# Fitting a nanobody to a GntR-type domain

How can a binder grip a surface where charged and greasy side chains lie close together? It must cover the nonpolar patches while finding partners for any charges it shields from water. Here that surface belongs to an HTH gntR-type domain-containing protein from Bacteroidota.

Target: MDFKTNKPIYQQIVDFCFSKILTHEWTADERIVSVRELSTQLAVNSRTVLKAYEYLQAEDIIYPERGMGFYLSKDAMKKVMKIQKKEFFENQLADLFNIMDLLGISMDEITERYNKLKNSSS

Starting nanobody: DVQLQESGGGSVQAGGSLTLSCTASGLFVRSLEMGWYRQAPGKERELIATITSRGRAKYKDSVQGRFIITRDNTGDNTKSTVTLQMNRLKPEDTAVYYCNTWDYVDEEETWGQGTRVTVSS

Modelled complex:
Amino acid sequence: MDFKTNKPIYQQIVDFCFSKILTHEWTADERIVSVRELSTQLAVNSRTVLKAYEYLQAEDIIYPERGMGFYLSKDAMKKVMKIQKKEFFENQLADLFNIMDLLGISMDEITERYNKLKNSSS
Amino acid sequence: DVQLQESGGGSVQAGGSLTLSCTASGLFVRSLEMGWYRQAPGKERELIATITSRGRAKYKDSVQGRFIITRDNTGDNTKSTVTLQMNRLKPEDTAVYYCNTWDYVDEEETWGQGTRVTVSS
């Protein structure tokens, strides 16, 4: 995993975990990869991975079972989707609109391109 | 090299209260999960309460509503103190109480020396 310099490493690990949840690679009420194993897989300090898991715990996305490890919460998908939609509308979309203003791109053009993409994937 | 120091045990009449304290010392102790086990005479040691590094508590059903675990991570970052407030004590609560830490990184436990709690009828 290549880490970017403009975002804290633990948040990039959180985004990695969100991806595993959104793609159904992690399943509700099943054990997720351990802190040590993920640290090895991503070549990241184990305490940084633990910080990412602490964030996920604070959001009730994962839960610990002492002696067993961490498990994905039943409502994890719902919570991750809510967080990711908020990030999309508040940050990603705002950035997109600013670039559209600079380049003179209209919403009509965006709509047309979206419809082409949606039709080609169906 | 986590060091645990427990205090607060003793004898009390049924219906009374006691407070146990446990201070963990070492590097990264604030990231540890901490908790209390107890062992009554002739019985297996049982986990009765845990508290995460961020203060989220869990309880065994037999103590739910009577025992309160809290955690103080303020001050010295090489120390973390957990308190177990035990209310409405019953003779069945008589046991040796052990503070315990769990490190999710190294998957290691550390145990306290134990403190005796005796509840008389």

All structures and outcomes here are predictions, not experimental results. Each round mutates the parent, meaning the best design so far. Mutations always refer to the nanobody, whose binding loops are CDR1, CDR2 and CDR3. Numbering runs sequentially along each chain and follows no antibody scheme.

## 1. E33Q/R56Y

Charges are removed from CDR1 and CDR2. The starting nanobody has no reliable pose, so its contacts are unknown. Is E33Q/R56Y predicted to improve on it?

No, it is a step backward. The variant also lacks a clear pose, leaving the cause open.

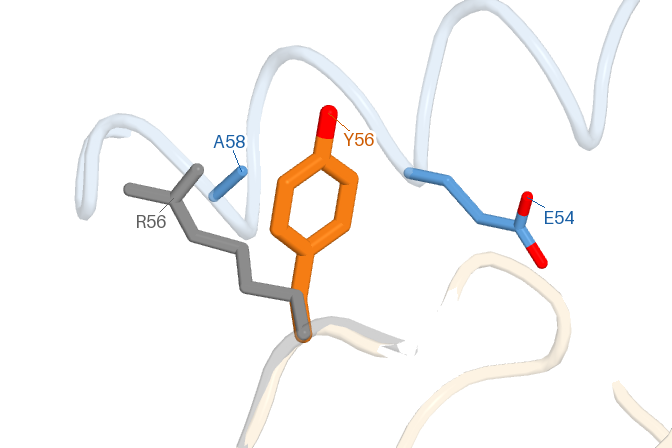
R56Y near target E54 and A58, with the old binder overlaid on the new pose (old side chain gray, new orange, target residues blue). Dashes in these pictures mark polar contacts in a single prediction; the discussion ignores those that don't recur across predictions.

## 2. F28W/E33Y

In CDR1, one aromatic side chain grows and another replaces an acid. Is predicted binding weaker or stronger?

Weaker. There are no dependable contacts to explain why.

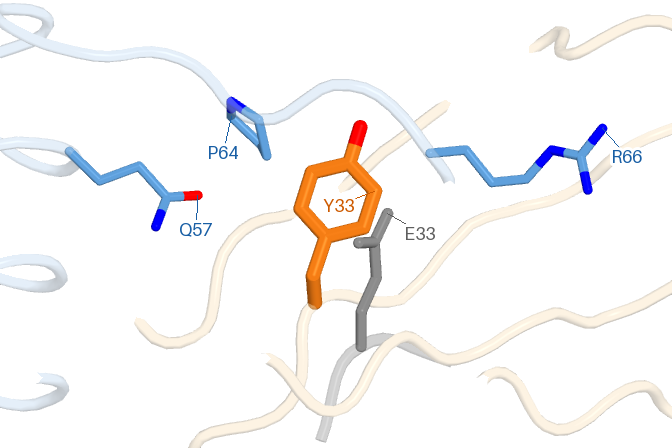
E33Y with target Q57, P64 and R66.

## 3. S31R/G35P/Y104M

CDR1 gains a positive charge and a proline, while CDR3 loses a ring. Would you expect this to destabilise the complex?

Yes, the modelled complex is likely destabilised. Its geometry is uncertain, though proline may strain a backbone suited to glycine.

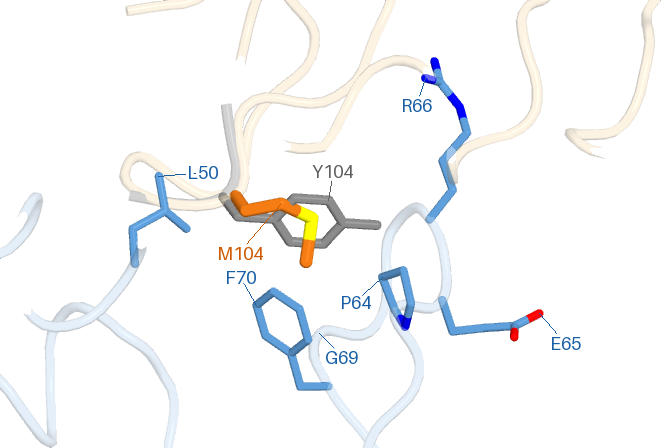
Y104M with target L50, P64, R66 and F70.

## 4. S53N/T101L

An amide replaces a hydroxyl in CDR2, and CDR3 becomes greasier. Is the pair worth keeping?

No, predicted binding declines, with no settled pose to suggest a reason.

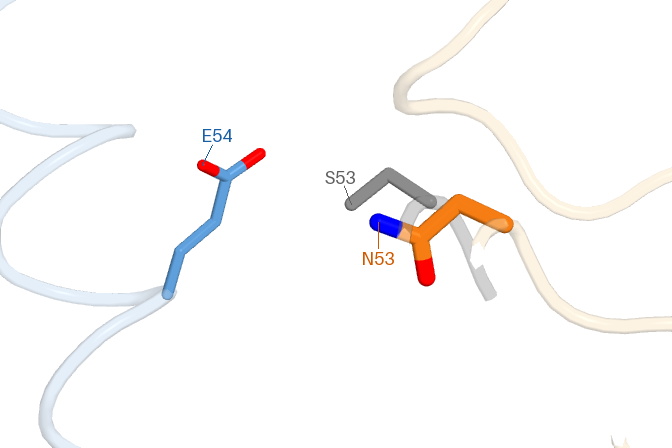
S53N with target E54.

## 5. S53A/Y104G

CDR2 loses a hydroxyl and CDR3 a whole side chain. Is this predicted to beat the parent?

No, they are roughly equal, and the parent stays. A pose does emerge, with G104 grazing target V35 and F70 and A53 finding no lasting partner.

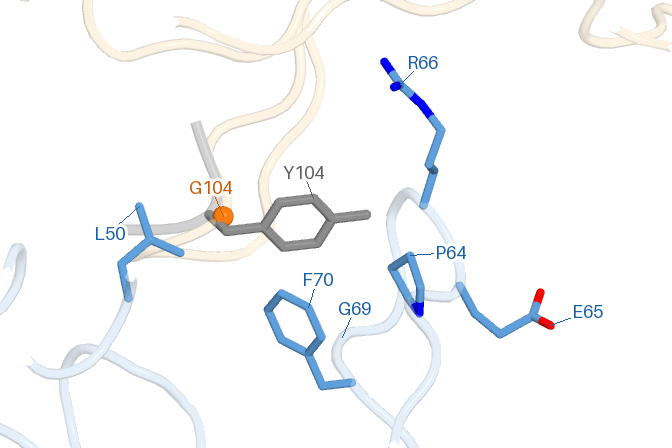
Y104G with target L50, P64, R66 and F70.

## 6. T101F/W102R/V105I

CDR3 gains a phenyl ring, trades tryptophan for arginine and lengthens a branched side chain. Does modelled binding weaken or strengthen?

It weakens. The binder cannot be placed reliably, and the mutations' effects cannot be separated.

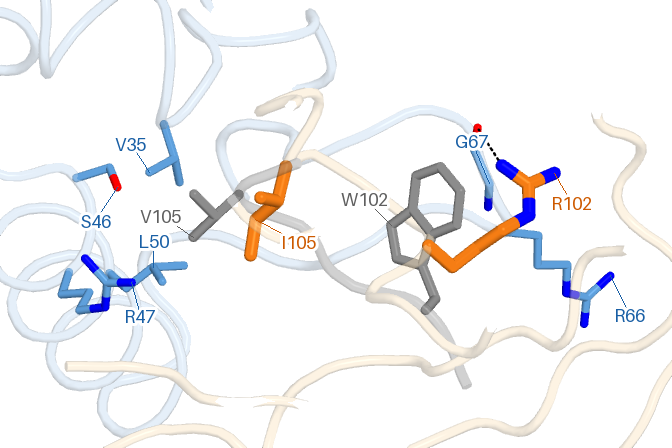
V105I and W102R with target S46, R47, L50, R66 and G67.

## 7. R54Y/Y104E

CDR2 loses a positive charge and CDR3 gains a negative one. Should the complex become less stable?

Yes, that is the prediction. No trustworthy pose shows whether charge or shape is responsible.

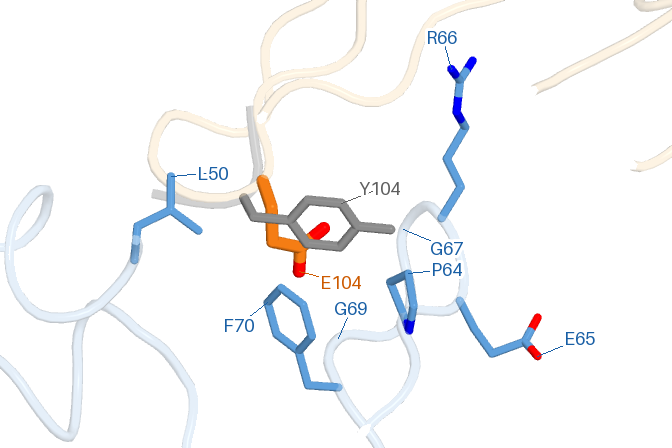
Y104E with target P64, E65, R66 and F70.

## 8. R54K/V105D

CDR2 keeps its charge, while a nonpolar CDR3 residue turns acidic. Would adopting these help?

No, computed binding declines. Aspartate is costly to bury, but without a firm pose that explanation is a guess.

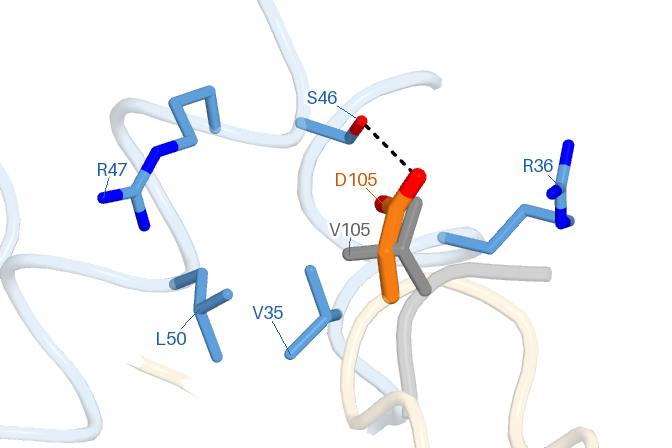
V105D with target V35, R36, S46, R47 and L50.

## 9. N100G/Y104N

Both mutations shrink CDR3 side chains. Is the variant predicted to be an improvement?

No, it falls behind the parent. Its placement is too uncertain to explain the loss.

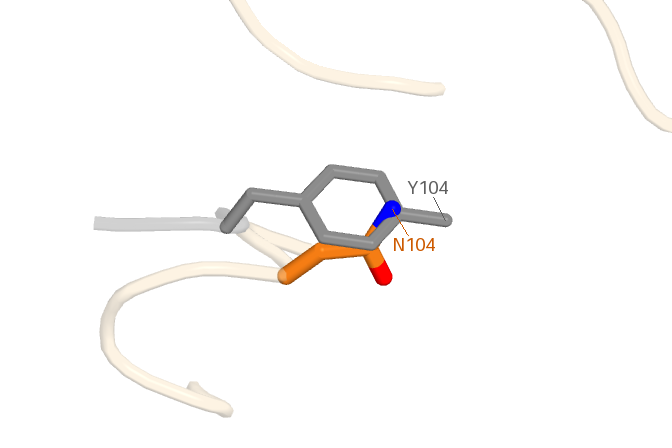
Y104N with the old binder overlaid on the new pose and no target residue near enough to draw.

## 10. R54E/T101P/D103E

A CDR2 charge reverses, and CDR3 receives a proline and a longer acid. Should binding be weaker or stronger?

Weaker, by prediction, and again no reliable contacts account for it. The starting nanobody is still the parent.

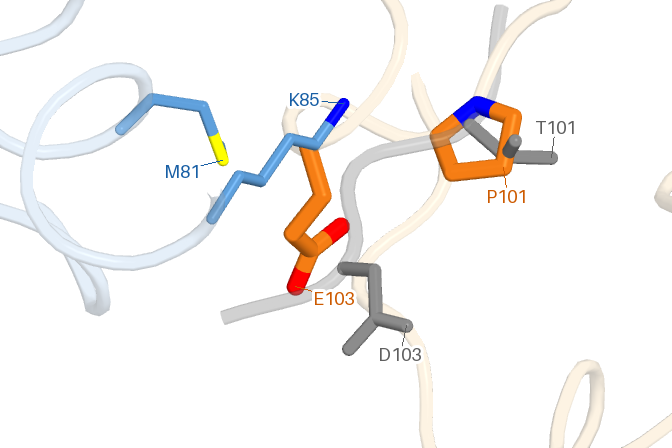
D103E and T101P near target M81 and K85, with the old binder overlaid on the new pose.

## 11. F28Y/R56K

A CDR1 ring gains a hydroxyl, and lysine replaces arginine in CDR2. Neither old residue has known contacts. Would you expect destabilisation?

No, the modelled complex is likely stabilised, and this variant becomes the parent. In a now defined pose, Y28 rests against target R47, and K56 forms a salt bridge with target D60. Aromatic rings suit arginine's flat end, and lysine complements an acid, so either mutation could contribute. The contacts do not explain why the similar original residues fare worse.

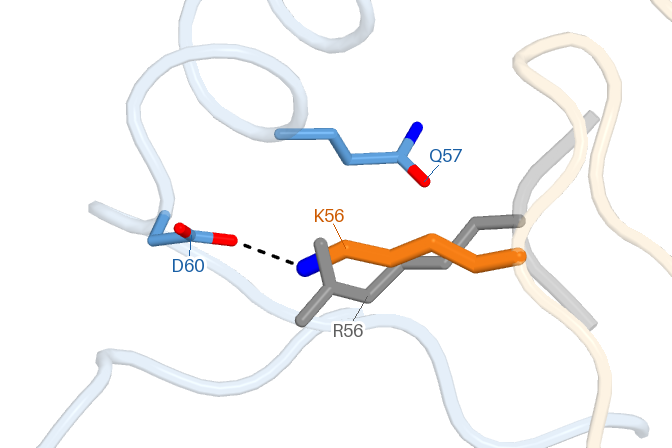
R56K with target Q57 and D60.

## 12. S31N/K56S/D103Q

In the parent, S31 brushes target R47, L50 and E54, while K56 and D103 form salt bridges with target D60 and R47, respectively. Are these mutations worth adopting?

No, predicted binding declines sharply, and the pose becomes uncertain. Neutral replacements cannot preserve either salt bridge, a plausible cause, although N31 may also fit poorly.

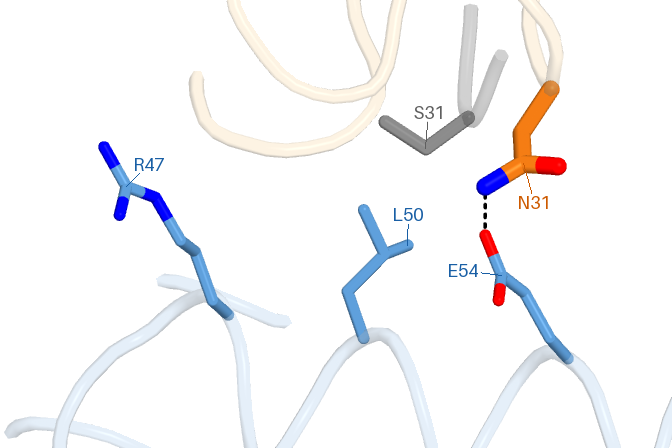
S31N with target R47, L50 and E54.

## 13. E33H/N100S

Both old residues meet target R66: E33 lies against it and pairs with its charge, while N100 hydrogen-bonds to it. Is the variant predicted to surpass the parent?

No, it is a large step backward, with no clear pose. Mostly neutral histidine and shorter serine probably hold the arginine less well, though their shares of the loss are unknown.

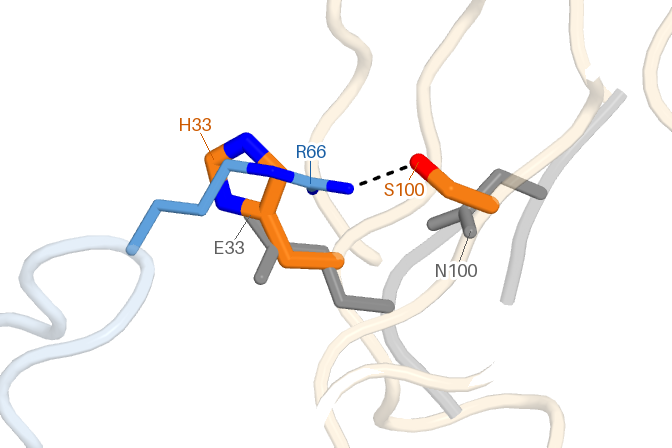
E33H and N100S with target R66.

## 14. R54M/V105I

R54 leans on target A58. V105 contacts target R47 and L50 and makes a backbone hydrogen bond to target R36. Is predicted binding weaker or stronger after mutation?

Much stronger, and this becomes the parent. M54 lies against target E54 and A58, and I105 against target S46, R47 and L50. The binder's Y104 gains contact with target L50 but loses its hydrogen bond to the R66 backbone and its packing against G69.

Better nonpolar packing may explain the gain. Neither mutation is tested alone, and V105I also appears in the unsuccessful round 6, so context seems to matter.

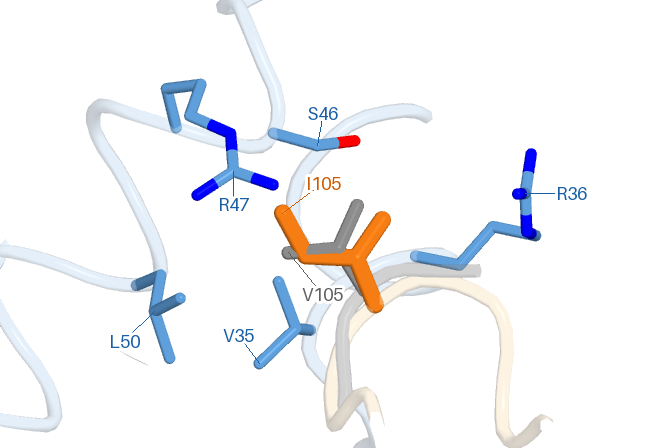
V105I with target V35, R36, S46, R47 and L50.

## 15. G35K/I105V

G35 only skims target R66, while I105 sits against target S46, R47 and L50. Would you expect these mutations to destabilise the complex?

Yes, the predicted destabilisation is large, and no dependable pose remains. Lysine may crowd the interface and repel target R66. Valine may give up some packing too, although the previous parent holds a pose with it.

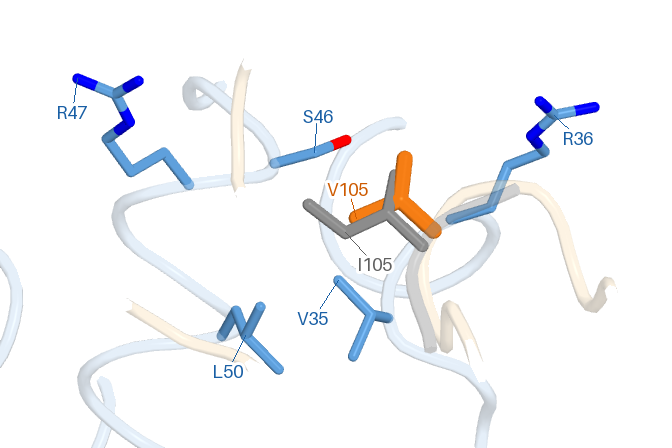
I105V with target V35, R36, S46, R47 and L50.

## 16. S31T/M54V/A57T

In this parent, S31 hydrogen-bonds to target E54, M54 touches target E54 and A58, and A57 has no consistent target partner. Is the set worth keeping?

Yes, predicted binding improves, and the mutations are retained. T31 hydrogen-bonds to target R47 and presses against L50, while V54 meets target E54, Q57 and A58. Compact, branched side chains may fit this helical surface well. The binder's T57 still makes no regular contact, so any contribution from it is probably indirect.

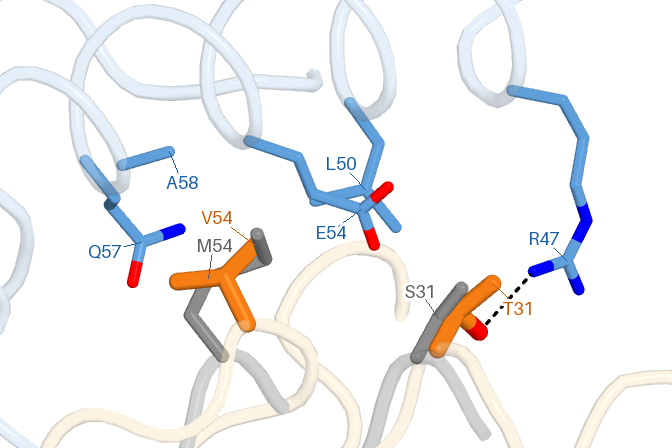
M54V and S31T with target R47, L50, E54, Q57 and A58.

## What the target wants

The best design comes from round 16 and carries F28Y/S31T/R54V/R56K/A57T/V105I. It is predicted to bind far better than the start, with moderate confidence in its interface.

Final nanobody: DVQLQESGGGSVQAGGSLTLSCTASGLYVRTLEMGWYRQAPGKERELIATITSVGKTKYKDSVQGRFIITRDNTGDNTKSTVTLQMNRLKPEDTAVYYCNTWDYIDEEETWGQGTRVTVSS

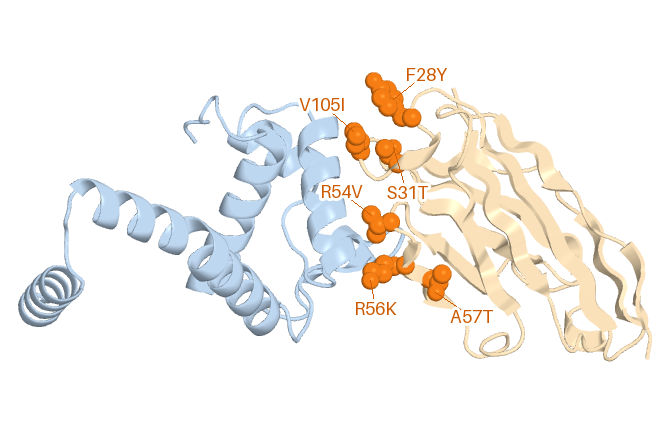
The final complex, with the target pale blue, the binder pale orange and side chains that differ from the start as orange spheres.

The predictions favor complementary partners for the target's charges. Binder acids E33 and D106 pair with target R66 and R36, and binder K56 and K58 with target D60 and E65. Small polar binder residues add hydrogen bonds: T31 to target R47, S53 to E54 and N100 to R66.

Between these polar contacts, they favor aromatic and branched side chains. Binder Y28 covers target R47, W102 covers R66 and G67, and Y104 covers P64 and F70. Binder V54 and I105 supply nonpolar packing along the helical surface, with I105 also making a backbone hydrogen bond to target R36.

They disfavor designs that neutralise binder E33, K56 or D103, shorten N100, put proline or lysine at position 35, or place acids at 104 or 105. Because every mutation comes with others, these preferences remain inferences about individual positions.